The difficulty with this site is that it asks for two kinds of chemistry at once. It is formed by the ends of helices and the loops that follow them, so there are greasy side chains to cover, but an arginine and a glutamate sit among them, and the loops expose backbone polar groups that want hydrogen-bonding partners. A binder has to bury the grease without stranding the charges. The target is an Lrp/AsnC ligand binding domain-containing protein from Streptomyces, and the binder is a nanobody. Everything here, the structures as well as the binding outcomes, is a computer prediction; nothing has been tested at the bench.

Target sequence: MDPAGLGYPLLALITISISQRLGLPTREAILRIPEVVELLVTTGDGDLLARVVARNTEDLHRITNLLLEAPGVVRSNTAIVLLEVQPFSVRPLLERHISL

Starting nanobody: QVQLQESGGGLVQAGGSLRLSCAASGHTSSLLATGWFRQAPGKEREFVGAIWLKSGIASYADSVKDRFTISRDNAKNTVYLEMNNLKPEDTAVYYCAAIRHFSVNLAPEENYDYWGQGTQVTVSS

Co-folded model of the target and the binder:
């Protein structure tokens, strides 16, 4: 089901920096936030990448405050998605396999 | 282990003010939030307000939000409830409570891991 159809039209990608000592407890705390619909451990500058859905920008502000309250979260950086050019899809990959 | 002790309760005239304190001792570094609850005679315990200790962001029950203020002093491991424009219906035993396990909602009392003994506040008309 599409988050916008559930009343959550705003999509954000949030990079989260965490304390090394609180890795697993931090991830568990973040996952208690229902608006975090995906959480990934990544390489690069941030430790985690969260896909967050929200009703509006005030709702997103509330969610970002909750993320910062989770134990072990040091900082976050929020990117609001303006346009989803291509949603998640494996179709292009399947088309390559079919044409072989 | 964390111990919580309320203080500052007493008798006050309607329209008056009172400041409650909640001092925490023990393994206080694990605490994430402190909440205030109250129980009037013959009624269920109800949420008054809570504060996130890291940020200082507070939230309040609708019945008190323009009259009560929650603050914290992390150096003293103490949270305060400043009650202004007190009414007879504010008469209750006031409890502080603390959260160690992260929760997205600070209002449900079942989310709180530690509780104080309570302090009586009596507002005379």
């Amino acid at each position: 089901m599409d988050p916008a159809g559930l009343g959550y039209p705003l999509l954000a990608l949030i990079t989260i920096s965490i304390s090394q000592r609180l890795g697993l407890p931090t991830r568990e705390a973040i996952l208690r936030i229902p608006e975090v619909v995906e959480l990934l451990v990544t390489t690069g500058d941030g430790d985690l990448l969260a896909r967050v859905v929200a009703r509006n920008t005030e709702d997103l502000h509330r969610i970002t405050n909750l993320l910062l309250e989770a134990p072990g979260v040091v900082r976050s950086n929020t990117a609001i998605v303006l346009l989803e050019v291509q949603p998640f899809s494996v179709r292009p990959l399947l088309e390559r396999h079919i044409s072989l | 282990q964390v111990q919580l002790q309320e203080s500052g309760g007493g008798l006050v005239q309607a329209g008056g003010s009172l400041r409650l304190s909640c001092a925490a001792s023990g393994h206080t570094s694990s605490l994430l939030a402190t909440g205030w609850f109250r129980q009037a005679p013959g009624k269920e315990r109800e949420f008054v307000g809570a504060i996130w200790l890291k940020s200082g962001i507070a939230s309040y029950a609708d019945s008190v939000k323009d009259r009560f203020t929650i603050s914290r002093d992390n150096a003293k491991n103490t949270v305060y409830l400043e009650m202004n424009n007190l009414k007879p219906e504010d008469t209750a035993v006031y409890y502080c409570a603390a959260i160690r396990h992260f929760s997205v909602n600070l209002a449900p009392e079942e989310n709180y891991d530690y509780w104080g003994q309570g302090t009586q506040v009596t507002v005379s008309s």

Numbering simply counts along each chain as shown, so it won't match the usual antibody schemes. In the starting design, F102 in CDR3 is the centrepiece, lying against the target's A29, R32, I33, L66, E69, A70 and P71, with V104 beside it on I33 and L66. CDR2 covers the helix end: W52 touches E69, S55 hydrogen-bonds to E69, I57 rests on N65, and K54 reaches the backbone of L68 and V73. L32 in CDR1 touches P71. Each variant below is built on the working design of the moment and compared with it.

The first variant is K54Q+S55I+H101N+F102Y. Its predicted affinity falls sharply, so the starting design stays. The model no longer finds a convincing placement for the binder. S55I swaps a polar group that bonds to the target's E69 for a greasy one, which probably hurts, though four substitutions together can't be separated. H101 had no steady contact to lose.

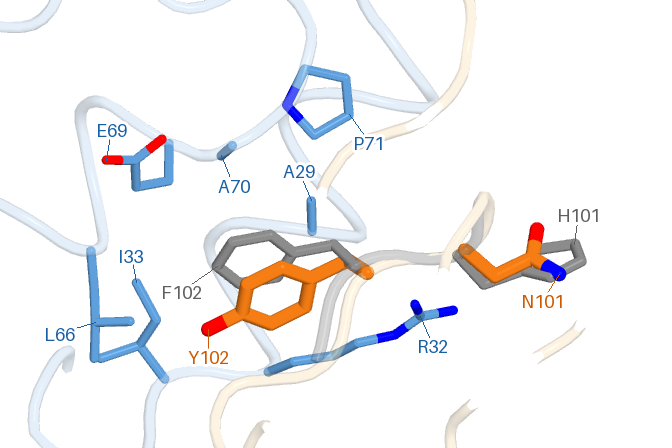
F102Y and H101N laid onto the earlier pose, near target residues R32, L66, E69 and P71; old side chains are gray, new ones orange and the target's residues blue. Throughout, dashed lines are the polar contacts of just the one model drawn; the text counts only contacts that most of the models share.

Next comes L32I+F102Y, a CDR1 change paired with the CDR3 one. This variant is also far less likely to bind, by the model, and is dropped. L32 touches P71 and F102 fills the central patch, yet both replacements are close in character to the originals. The contacts don't explain why the predicted pose is lost.

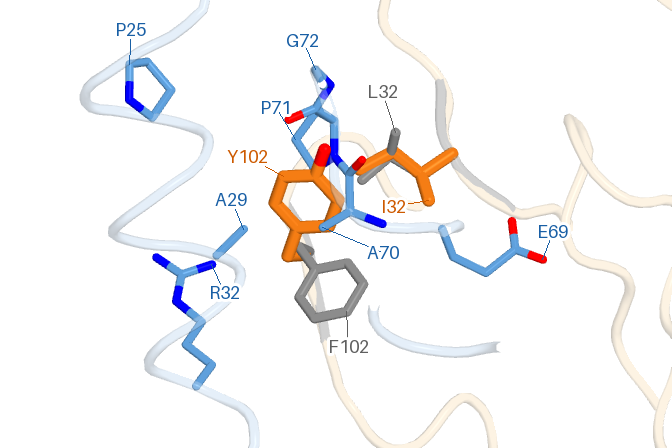
L32I and F102Y laid onto the earlier pose, with target residues A29, R32, E69, A70 and P71.

F102Y+V104P keeps the tyrosine but pairs it with a proline two positions along CDR3. Predicted affinity rises, and this becomes the working design. Y102 keeps most of the aromatic contacts of F102 and adds a side-chain hydrogen bond to the backbone of the target's L66, while P104 holds I33 and L66 and also touches R32. The added hydroxyl plausibly helps by satisfying exposed backbone, but the pair was only tried together.

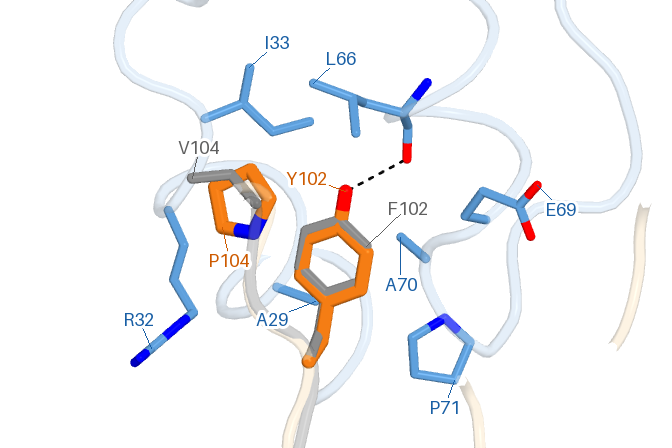
F102Y and V104P against target residues A29, R32, I33, L66, E69, A70 and P71.

K54F is a single substitution in CDR2. The model makes it far less likely to bind, so K54 stays. The lysine side chain hydrogen-bonds to the backbone of the target's L68, and phenylalanine has no polar group with which to replace that bond. That is the likely reason the predicted pose falls apart.

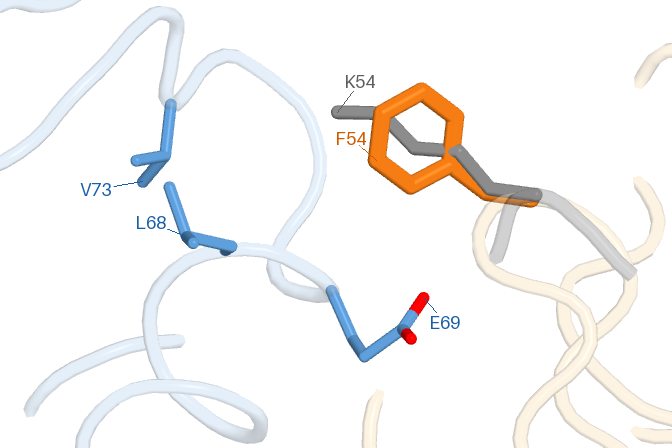
K54F laid onto the earlier pose, with target residues L68, E69 and V73.

L32I+W52Y+S55R+S103R touches all three loops. Predicted affinity rises again, and all four substitutions are carried forward. I32 still rests on P71, and Y52 covers L66 and E69 as W52 did. R55 now lies along L68 and E69 and bonds to E69 through its own backbone, as does G56, while K54 gains E69 and the backbone of A70. A positive R55 beside a negative E69 is a sensible match, though the credit can't be divided. On the debit side, R103 sits close to the target's R32, which has the same charge, and Y102 loses its backbone bond to R32.

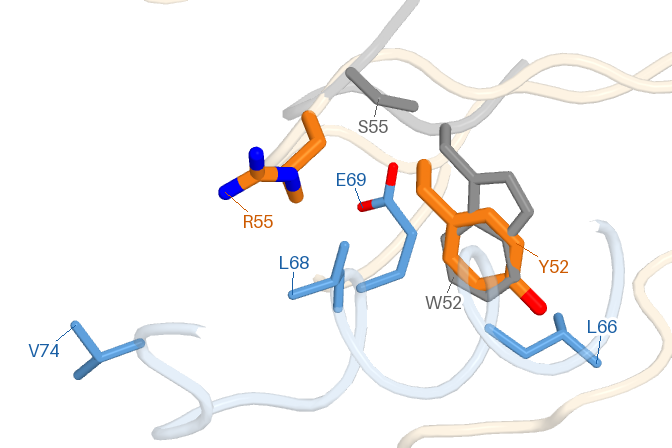
W52Y and S55R with target residues L66, L68, E69 and V74.

Y52F+K54R+Y102F+P104L changes two residues in CDR2 and two in CDR3. Predicted affinity drops steeply, and the working design is unchanged. Y102F gives up the hydroxyl that bonds to the backbone of L66, a likely cost. K54, which now bonds to the backbone of L68, A70 and V73, is altered too, as are Y52 and P104, so the blame stays shared.

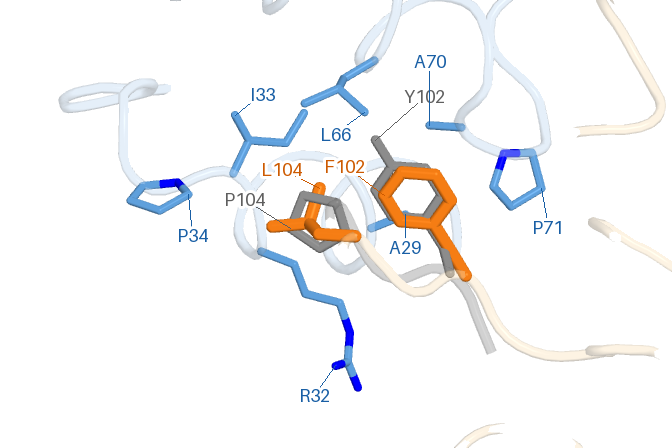
Y102F and P104L near target residues A29, R32, I33, L66 and P71.

G56I+I57F+Y102D+R103L also spans CDR2 and CDR3. By the model it is much less likely to bind, and it isn't kept. Y102D looks the most costly on chemical grounds: it trades an aromatic ring lying on A29, I33, A70 and P71 for a small negative group near the target's own negative E69. Still, G56 and I57 both bond to E69 through their backbones, and changing them may matter as well.

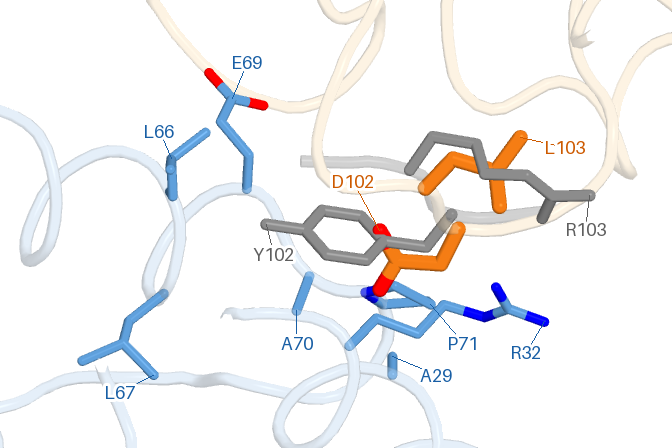
Y102D and R103L laid onto the earlier pose, with target residues A29, R32, L66, E69 and P71.

Y52L tests one CDR2 position alone. Predicted affinity falls a long way, so Y52 remains. Its ring covers the target's L66 and E69; leucine is greasy but smaller and not aromatic. The inference is that a flat ring serves this mixed greasy and charged spot better than a branched aliphatic chain.

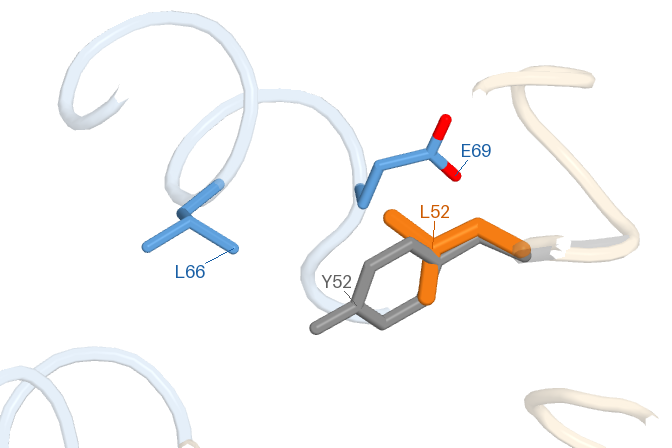
Y52L laid onto the earlier pose, with target residues L66 and E69.

I57L, again alone, is a subtle change near the end of CDR2. The variant is more likely to bind, by the model, and L57 joins the working design. I57 touches N65 and E69; L57 keeps both, along with the backbone bond to E69, and adds L66. Both side chains are the same size, so the difference in branching probably lets leucine reach that extra greasy contact.

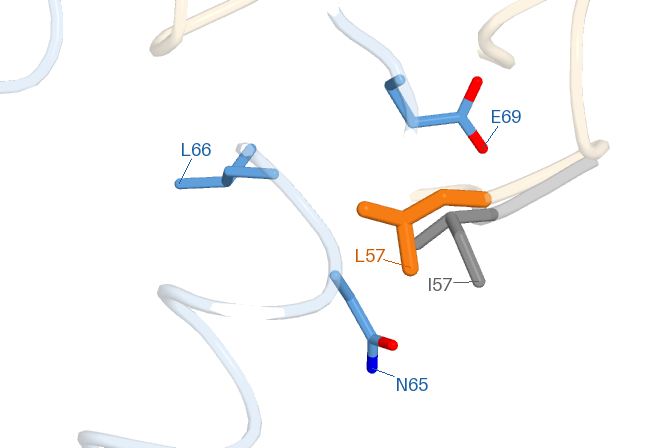
I57L with target residues N65, L66 and E69.

K54R+R55V+L57I+A107N rewrites much of CDR2 and adds a CDR3 change. Its predicted affinity collapses, and the working design stands. R55V removes a positive charge from beside the target's E69, a plausible loss. L57I is unlikely to be the whole story, since isoleucine served there before, and A107 had no steady contact with the target.

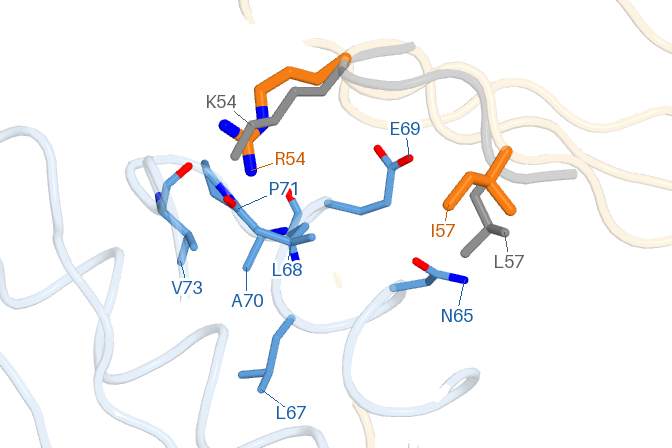
K54R and L57I laid onto the earlier pose, near target residues N65, L68, E69, A70 and V73.

G56N+Y102D pairs the glycine of CDR2 with the central residue of CDR3. This one is far less likely to bind, by the model, and is set aside. As before, aspartate replaces a broad ring with a small charged group on a largely greasy patch, close to E69. G56N also changes a residue whose backbone bonds to E69, so the aspartate isn't proven to be the sole cause.

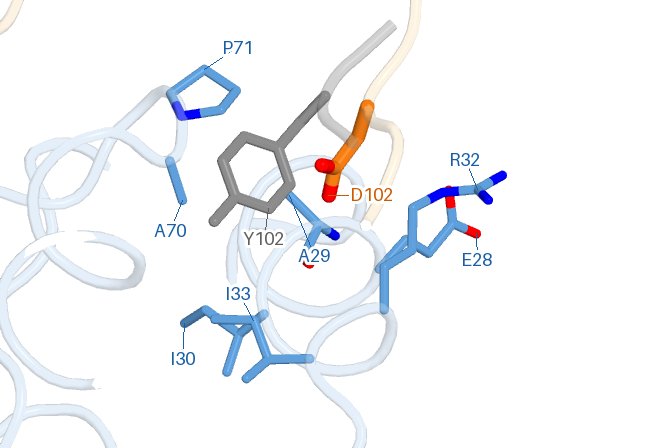
Y102D laid onto the earlier pose, with target residues A29, R32, I33, A70 and P71.

R103Q swaps the CDR3 arginine near the target's R32 for a neutral side chain. Predicted affinity is essentially unchanged, and the working design keeps R103. Q103 makes only marginal contact with R32, while Y102 regains its backbone bond to that residue. Removing two like charges from each other's company might be expected to help, but it doesn't register, perhaps because this side chain contributes little either way.

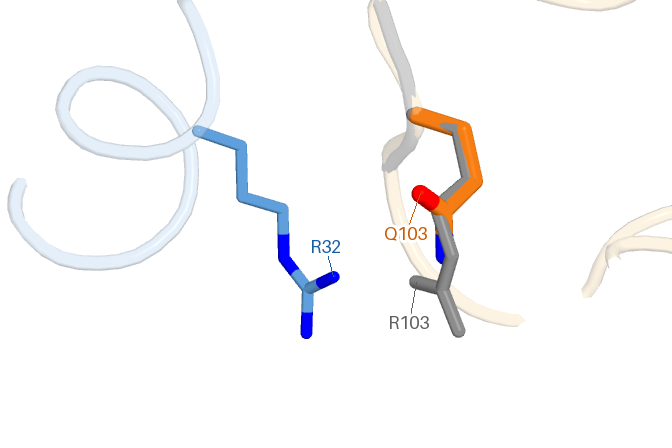
R103Q beside target residue R32.

K54T+R55K+G56D+Y102G changes three neighbours in CDR2 and the centre of CDR3. Predicted affinity plunges, and none of it is kept. Glycine has no side chain, so Y102G gives up the ring and its hydrogen bond to L66, which is probably a heavy loss. Threonine is also much shorter than the lysine it replaces, and G56D puts a negative charge near E69. Any of these could contribute.

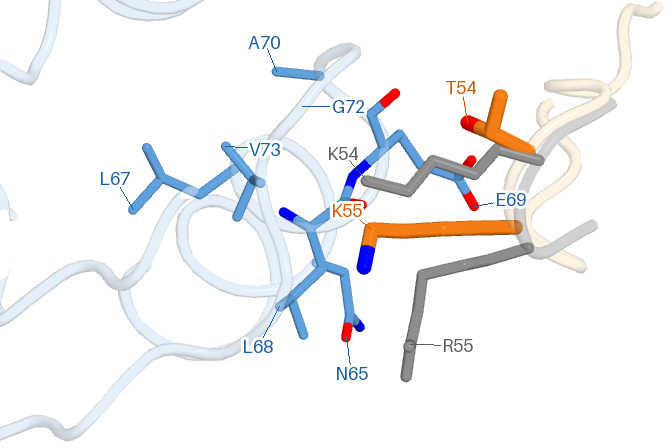
K54T and R55K laid onto the earlier pose, near target residues L68, E69, A70 and V73.

Y52K+R55Y alters two CDR2 residues that both touch the target's E69. The model rates the variant far less likely to bind, and the working design is retained. It loses the ring over L66 at position 52 and the positive charge at 55. Lysine does bring a charge of its own, but apparently that doesn't compensate.

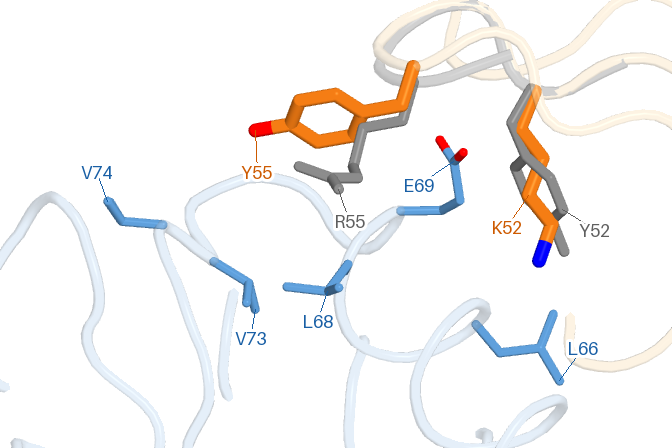
Y52K and R55Y laid onto the earlier pose, with target residues L66, L68, E69 and V73.

Y52W+R55Y repeats the change at 55 but keeps an aromatic residue at 52. Predicted affinity again falls heavily, and the variant is rejected. Tryptophan occupied position 52 in the starting design, so suspicion leans towards R55Y, which takes away the positive charge next to E69. That remains an inference, because R55Y was never tried alone.

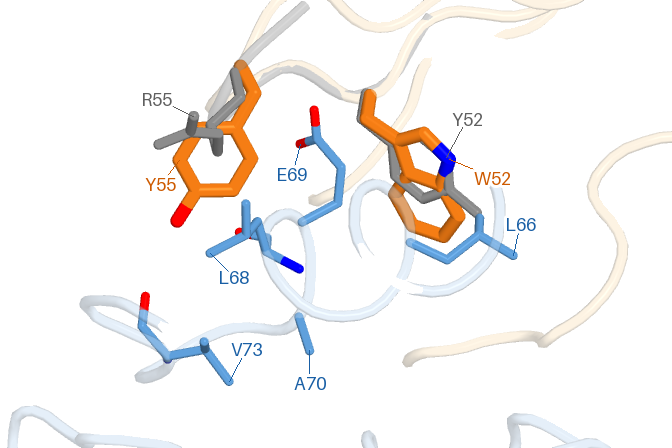
Y52W and R55Y laid onto the earlier pose, with target residues L66, L68, E69 and A70.

K54R+Y102M keeps a positive charge in CDR2 and a greasy side chain in CDR3. Even so, predicted affinity falls sharply, and both originals stay. Here the pose survives, so the contacts can be read. R54 still bonds to the backbone of L68, A70 and V73, though it no longer lies against E69. M102 touches only A29 and L66, losing I33, E69, A70, P71 and the hydrogen bond to L66. Methionine's lack of a ring and hydroxyl is the likelier cause.

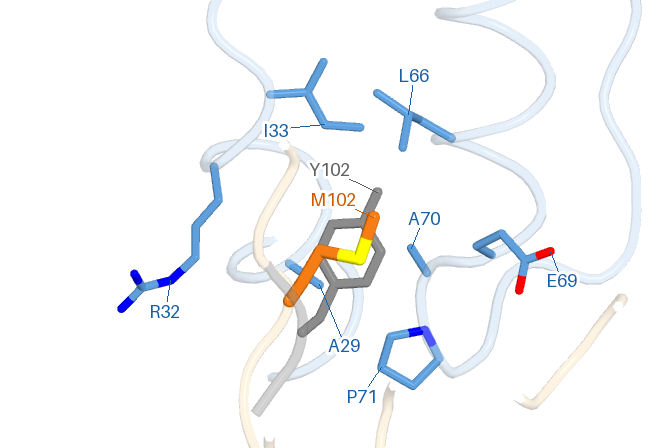
Y102M with target residues A29, R32, I33, L66, E69, A70 and P71.

I32Y+Y52I moves the aromatic residue from CDR2 to CDR1. By the model this is far less likely to bind, and the working design is unchanged. Y52I strips the ring from L66 and E69, much as Y52L did, and that probably accounts for part of the loss. I32Y puts a bulkier group against P71, with an effect that can't be separated.

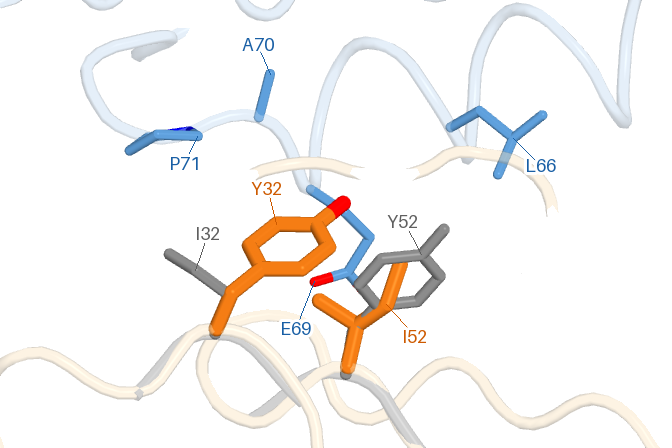
I32Y and Y52I laid onto the earlier pose, with target residues L66, E69, A70 and P71.

The best design overall is therefore the one that took up I57L, and it is predicted far more likely to bind than the starting nanobody: QVQLQESGGGLVQAGGSLRLSCAASGHTSSLIATGWFRQAPGKEREFVGAIYLKRGLASYADSVKDRFTISRDNAKNTVYLEMNNLKPEDTAVYYCAAIRHYRPNLAPEENYDYWGQGTQVTVSS

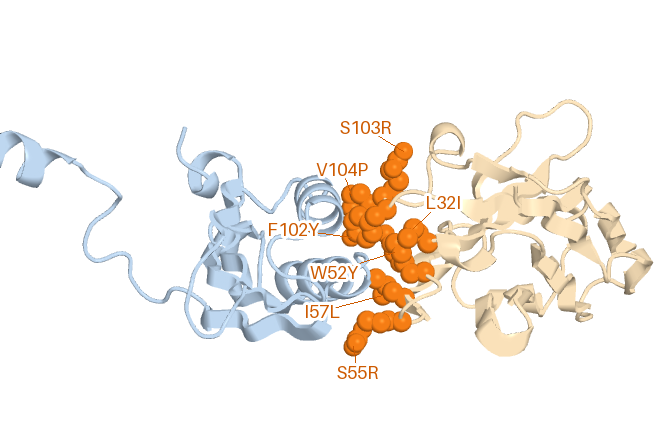
The whole final complex, with the target in pale blue, the binder in pale orange and the side chains that differ from the start as orange spheres.

So what does this target want, as far as the predictions go? In CDR3, they favor a tyrosine at 102, whose ring covers the greasy patch around A29, I33, A70 and P71 while its hydroxyl group allows a hydrogen bond to the backbone of L66. Aspartate, glycine and methionine all came with large predicted losses, though always alongside other changes, and tyrosine itself succeeded only in company with P104. Proline suits 104 in the designs that worked, while 103 looks tolerant, with arginine and glutamine about equal.

In CDR2, keep an aromatic residue at 52 over L66 and E69; leucine fails there on its own. Keep lysine at 54 to reach the loop backbone, since phenylalanine alone is enough to lose the predicted pose, and arginine never appeared in a successful variant. An arginine at 55 beside E69 looks favorable, and G56 is best left alone, but both of those rest on combined changes. Leucine at 57 has the cleanest support, beating isoleucine in a direct swap. In CDR1, a modest aliphatic residue at 32 is enough for P71.

The things to avoid are greasy replacements for the polar side chains that serve E69 and the loop backbone, negative charge near E69, and anything that takes the ring away from 52 or 102.